# Nanobody design review: a helical face of acyl carrier protein

The nanobody covers a mostly helical surface of a bacterial acyl carrier protein, where aspartates and glutamates lie among nonpolar side chains and the adjoining loops supply aromatic rings.

Target sequence: MESIIRDRIEETFLNELPVESLRQLAIDLNEEGIGKDTILKEFHEFDAFLIKEWRDIEVDILEDVIDMMTGYYVGRNLELK

Starting nanobody: QVQLQESGGGLVQAGGSLRLSCTTSGRTFGIRGMSWFRQAPGEEREFVGAIRLSDGYLYYADSVKGRFTISRDNAKNTFYLQMNSLKTEDTAVYYCAARVSSSVVRGPGEAYWGQGTQVTVSS

Numbering runs sequentially along each chain, not by an antibody scheme. All structures are computed, and each outcome comes from comparing predicted interfaces rather than from measurement. Every trial modifies the working design, the best variant so far.

## The CDR loops against the helices

Trial 1 changes tyrosine 57 to asparagine in CDR2, where the ring rests against target His44. The substitution is predicted to make the nanobody bind far worse. Asn57 still reaches His44, but binder Ser102 loses its hydrogen bonds to target Asp60. The larger ring may help seat the binder as a whole.

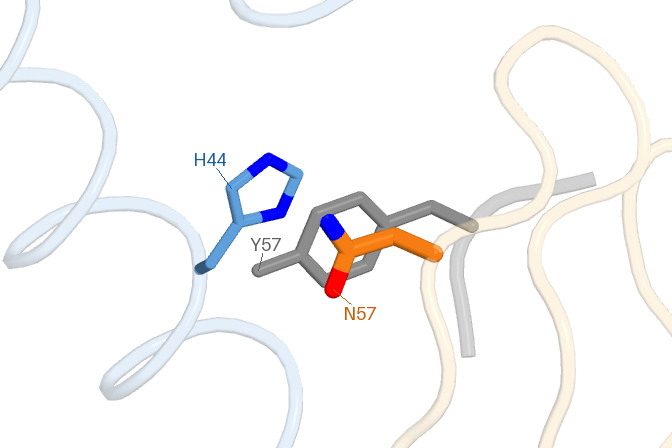
Tyrosine 57 to asparagine beside target His44, with the old side chain gray, the new one orange and target residues blue. These views use one predicted model apiece and draw its polar contacts as dashes; some don't hold up in repeat predictions, and the text doesn't count them.

Trial 2 changes arginine 32 to glutamate in CDR1. The arginine forms salt bridges with target Asp60, Glu63, Asp64 and Asp67. The modelled complex is far less tight than with the working design. Glu32 puts a negative charge beside Asp60, Glu63 and Asp64, probably turning attraction into repulsion.

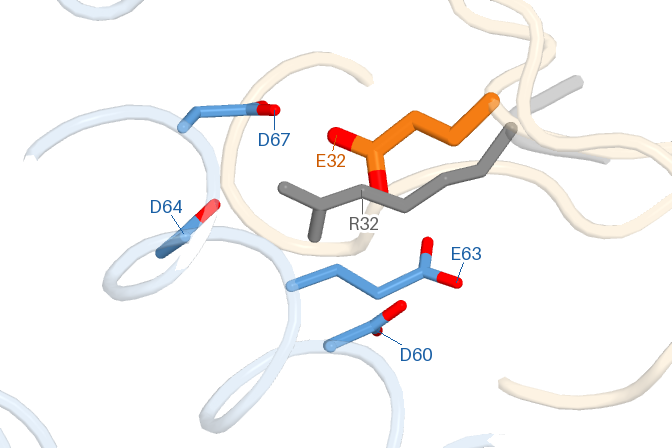
Arginine 32 to glutamate, with target Asp60, Glu63, Asp64 and Asp67.

Trial 3 changes arginine 106 to tyrosine, at a CDR3 position with no lasting target contact. With this substitution, recognition is expected to continue essentially unaltered. The tyrosine finds no partner either, which probably explains the indifference, and Arg106 stays.

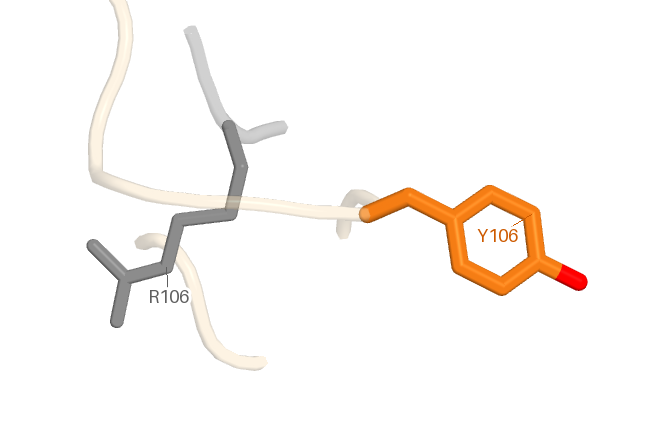
Arginine 106 to tyrosine, with the old binder laid onto the new pose and no target residue near enough to draw.

Trial 4 combines arginine 52 to serine in CDR2 with arginine 99 to tryptophan in CDR3. Arg52 pairs with target Glu63 and Asp67 and touches Ile66, while Arg99 pairs with target Glu63 and touches Ile51. Together the substitutions strongly disfavor predicted binding. The variant has no reliable placement on the target, so its contacts cannot be read. Losing both positive charges is a plausible cause, but neither substitution can be singled out.

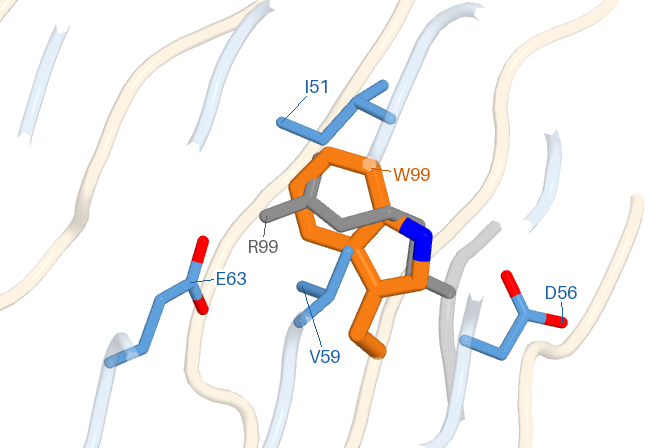
Arginine 99 to tryptophan, with target Ile51, Asp56, Val59 and Glu63.

## CDR2 around target His44

Trial 5 changes arginine 52 to tyrosine alone, again giving up the salt bridges to target Glu63 and Asp67. The prediction flags it as probably tighter, and it becomes the working design. Tyr52 lies against target His44, Glu63 and Ile66, and hydrogen-bonds to Asp67 and the Glu63 backbone. Binder Ser54 shifts its hydrogen bond to target Thr70, and binder Asp55 gains one to target His44. A ring with a polar tip seems to suit this partly nonpolar spot.

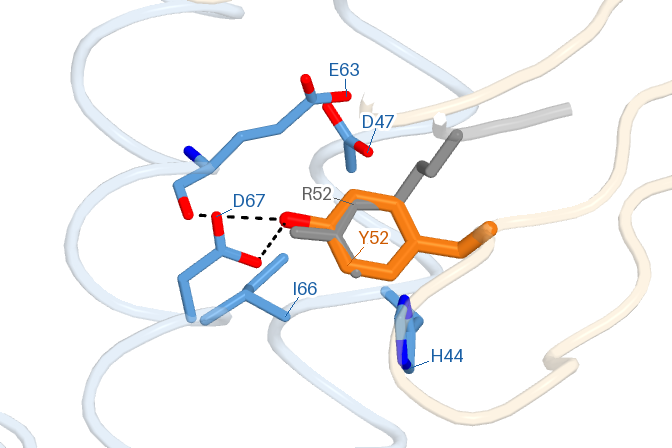
Arginine 52 to tyrosine, with target His44, Glu63, Ile66 and Asp67.

Trial 6 changes tyrosine 59 to tryptophan. This CDR2 tyrosine hydrogen-bonds to target His44 and Asp47 and also covers Ala48 and Ile51. The nanobody is predicted to bind about the same, so Tyr59 stays. Trp59 keeps the Ala48 contact and hydrogen-bonds to target Glu45, which may offset what is lost.

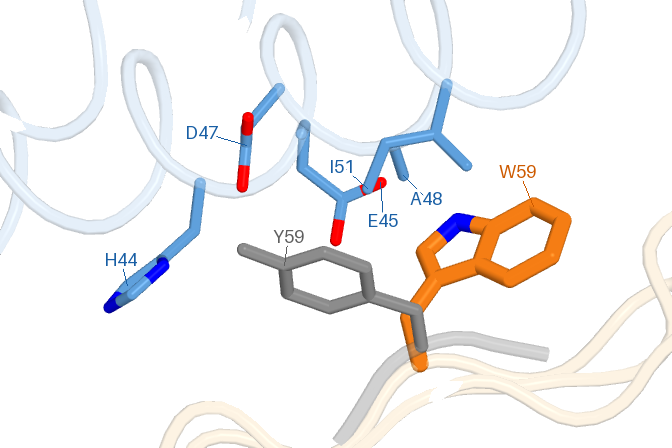
Tyrosine 59 to tryptophan, with target His44, Glu45, Asp47 and Ala48.

Trial 7 changes tyrosine 59 to phenylalanine, removing the hydroxyl that bonds to target His44 and Asp47. The computed complex is less tight than with the working design. Phe59 rests on target Glu45 and Ala48 without a hydrogen bond, suggesting that a ring alone is not enough.

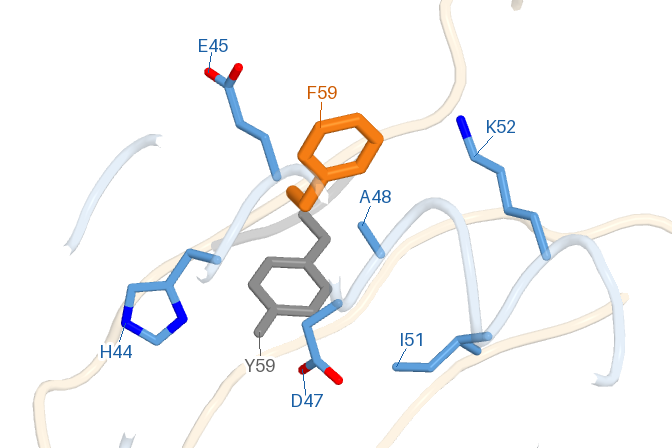
Tyrosine 59 to phenylalanine, with target His44, Glu45, Asp47 and Ala48.

## The flanks near target Asp56 and Thr70

Trial 8 combines glutamate 110 to tyrosine with alanine 111 to tyrosine. Neither CDR3 residue holds a steady target contact in the working design. With both substitutions, recognition is expected to improve, and the pair is carried forward. Tyr110 lies against target Asp56 and Asp60, while Tyr111 only grazes target Ile51 and Asp56. Added packing and the removal of a negative charge may both help, but the trial does not separate the substitutions.

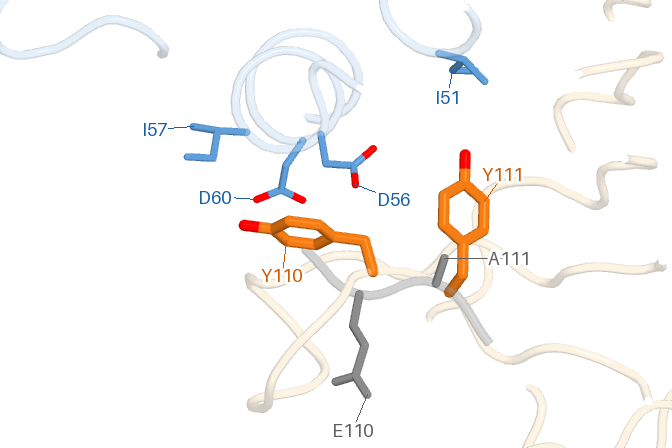
Glutamate 110 to tyrosine and alanine 111 to tyrosine, with target Ile51, Asp56 and Asp60.

Trial 9 changes aspartate 55 to tyrosine in CDR2. The aspartate hydrogen-bonds to target His44 and touches Thr70. The substitution strongly disfavors binding in the model. Tyr55 keeps both contacts and adds target Tyr72, while binder Ser54 trades its bond to Thr70 for a backbone bond to Tyr72. These contacts do not explain so large a drop.

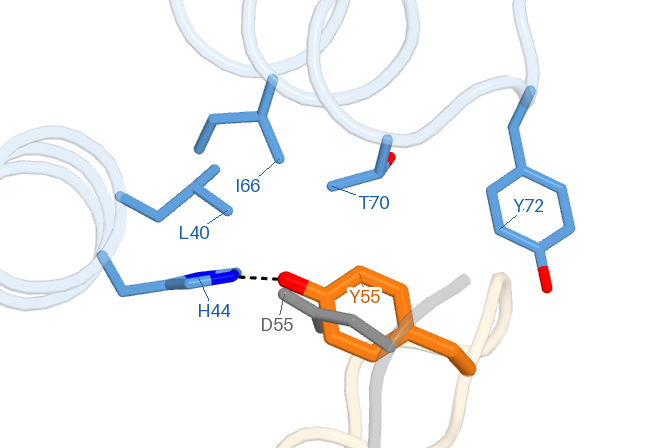
Aspartate 55 to tyrosine, with target His44, Thr70 and Tyr72.

Trial 10 changes tyrosine 111 to arginine, replacing the ring that brushes target Ile51 and Asp56. The prediction marks it as probably looser than the working design. Arg111 makes no lasting contact, and binder Arg99 stops leaning on target Glu63. The tyrosine may help shape CDR3, though the contacts give little evidence.

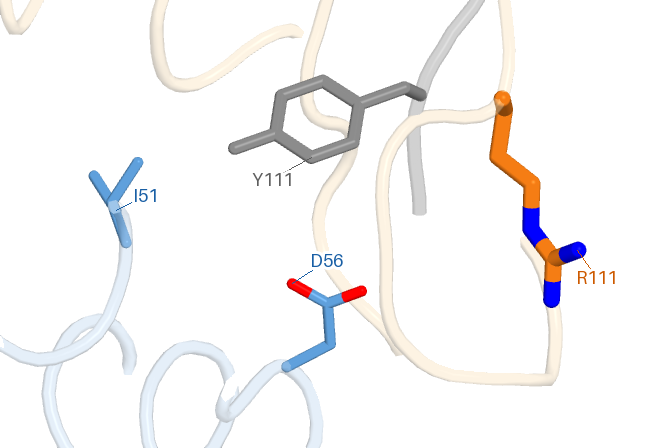
Tyrosine 111 to arginine, with target Ile51 and Asp56.

## The stretch from target Asp47 to Asp67

Trial 11 changes serine 101 to histidine in CDR3, where the serine just reaches target Asp60 and Asp64. The substitution makes no clear difference to predicted binding and is not kept. His101 gains a hydrogen bond to Asp64, perhaps worth little more than the bonds to water it replaces.

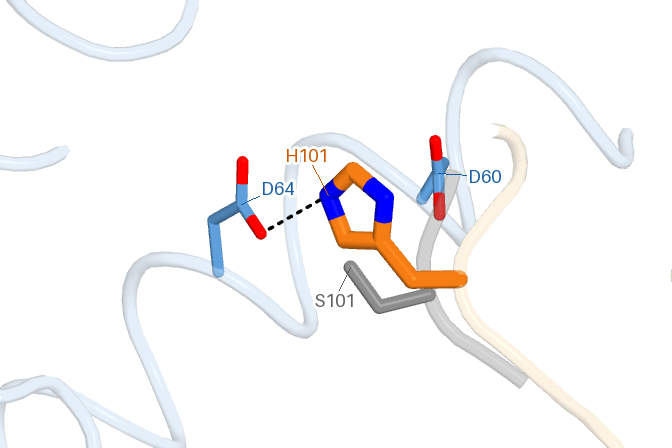
Serine 101 to histidine, with target Asp60 and Asp64.

Trial 12 changes arginine 32 to histidine. The arginine now forms salt bridges with target Asp60, Asp64 and Asp67. The modelled complex holds less tightly than with the working design. His32 still touches target Glu63 and Asp64 and hydrogen-bonds to Asp67, but the salt bridges are gone. Together with the glutamate variant, this suggests that positive charge matters here.

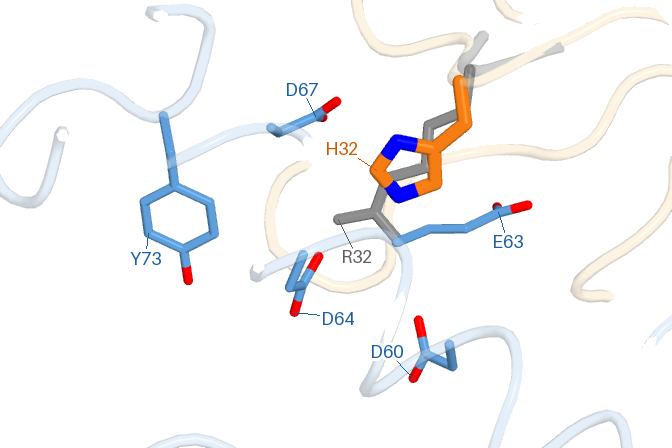
Arginine 32 to histidine, with target Asp60, Glu63, Asp64 and Asp67.

Trial 13 changes tyrosine 59 to lysine, replacing the ring that spans target His44, Asp47, Ala48 and Ile51. Should it be made, recognition is predicted to deteriorate sharply. Lys59 touches only Ala48 and forms no salt bridge. Across the variants tried, this position appears to need both an aromatic ring and a hydrogen-bond donor.

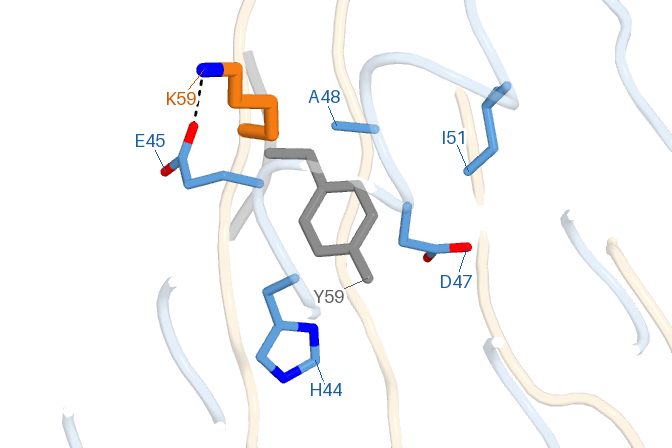
Tyrosine 59 to lysine, with target His44, Asp47, Ala48 and Ile51.

Trial 14 changes glycine 33 to arginine in CDR1, where the glycine has no consistent target contact. The substitution favors predicted binding and joins the working design. Arg33 lies along target Ile51 and pairs with Glu63. Binder Arg99 gains salt bridges to target Asp56 and Asp60, while binder Arg32 releases Asp60. The arginines seem to share out the acidic surface more fully.

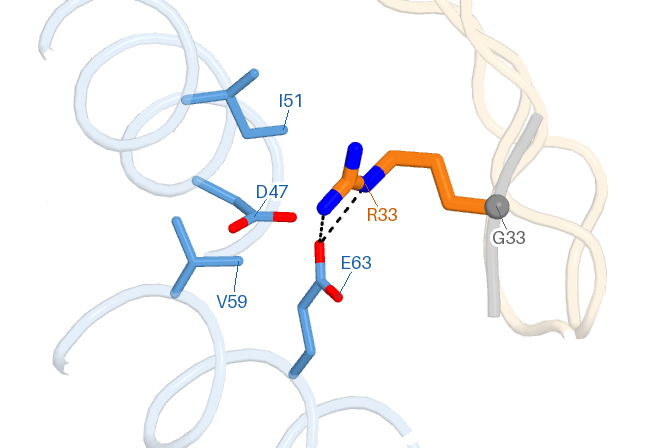
Glycine 33 to arginine, with target Asp47, Ile51, Val59 and Glu63.

## CDR3 around target Asp60

Trial 15 changes serine 102 to lysine. The serine touches target Asp60 and hydrogen-bonds to Asp64. In the prediction the variant is probably indistinguishable from the working design, which keeps Ser102. Lys102 settles on no target residue, so the serine's contacts appear dispensable.

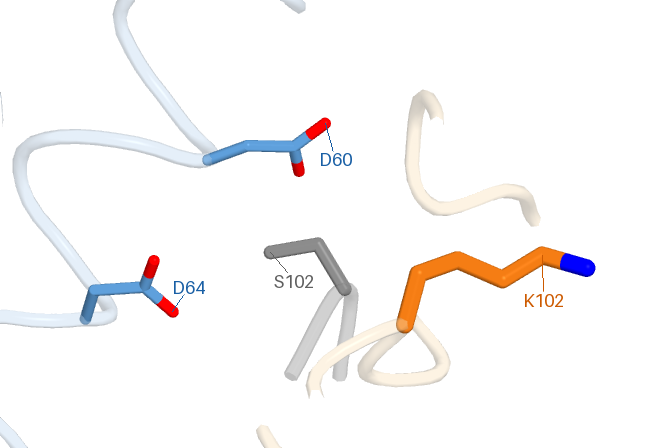
Serine 102 to lysine, with target Asp60 and Asp64.

Trial 16 changes arginine 99 to tyrosine, at the position now paired with target Asp56 and Asp60. The substitution is computed to make the nanobody bind far worse. Tyr99 touches target Val59 and hydrogen-bonds to Asp60, apparently a poor exchange for the salt bridges.

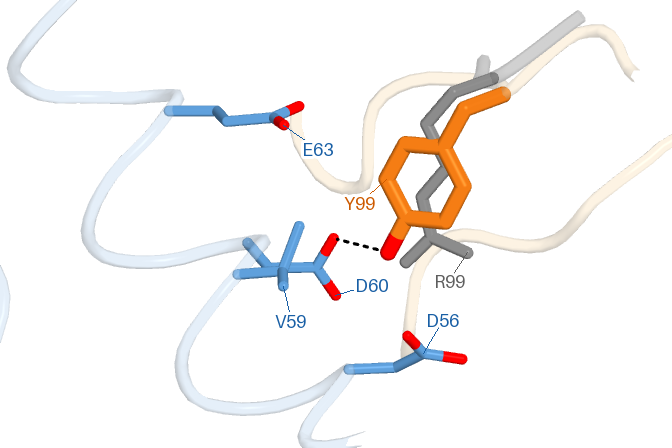
Arginine 99 to tyrosine, with target Asp56, Val59, Asp60 and Glu63.

Trial 17 changes arginine 99 to asparagine, putting a short, neutral side chain in place of that same partner of target Asp56 and Asp60. The predicted complex is far less tight than with the working design. Asn99 only skims target Glu63, and binder Tyr52 loses its hydrogen bonds and its contact with target Ile66. Arginine's charge and reach probably both count.

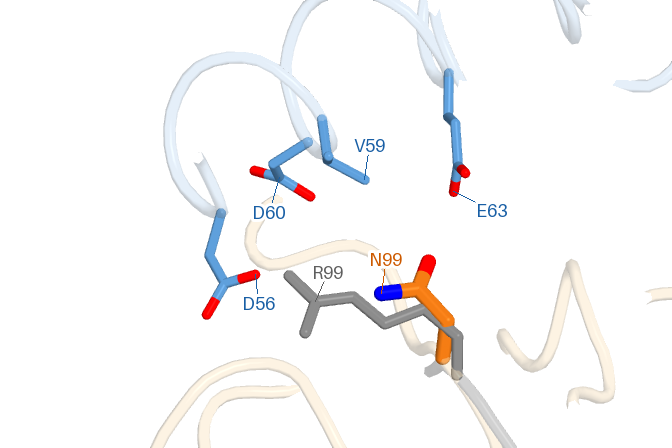
Arginine 99 to asparagine, with target Asp56, Val59, Asp60 and Glu63.

## The whole interface

The best design of the series is that of trial 14, carrying glycine 33 to arginine, arginine 52 to tyrosine, glutamate 110 to tyrosine and alanine 111 to tyrosine. It is predicted to bind far better than the start, with a confidently modelled interface.

Final nanobody: QVQLQESGGGLVQAGGSLRLSCTTSGRTFGIRRMSWFRQAPGEEREFVGAIYLSDGYLYYADSVKGRFTISRDNAKNTFYLQMNSLKTEDTAVYYCAARVSSSVVRGPGYYYWGQGTQVTVSS

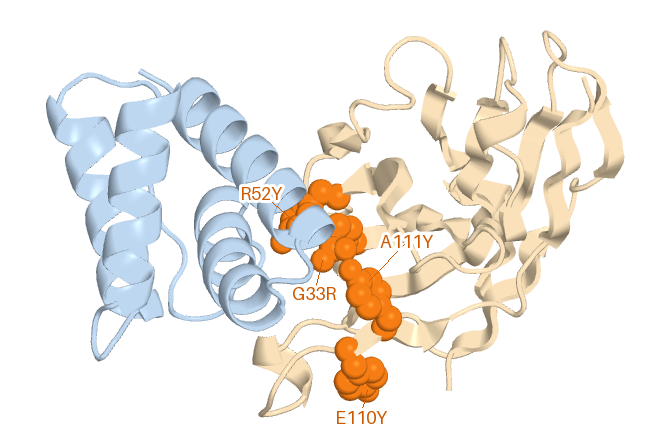
The final complex, with the target pale blue, the binder pale orange and the side chains that differ from the start as orange spheres.

The predictions favor arginines at binder positions 32, 33 and 99, facing the target's acidic run from Asp56 to Asp67. Around target His44 they favor tyrosines at binder positions 52 and 57, aspartate over tyrosine at 55, and a hydrogen-bonding aromatic residue, tyrosine or tryptophan, at 59. The binder's Tyr110 and Tyr111 are favored as a pair, although neither holds a steady contact in the final model. Framework Phe37 and Trp113 meet target Trp54, and framework Phe47 meets target Ile51, but no trial tests them.

The predictions argue against neutral or acidic residues at binder position 32, uncharged ones at 99, and the loss of the ring at 57 or 59. The substitutions tried at 101, 102 and 106 change little. Added positive charge is favored where it reaches a target carboxylate, as at position 33, and brings no predicted gain at 102 or 111.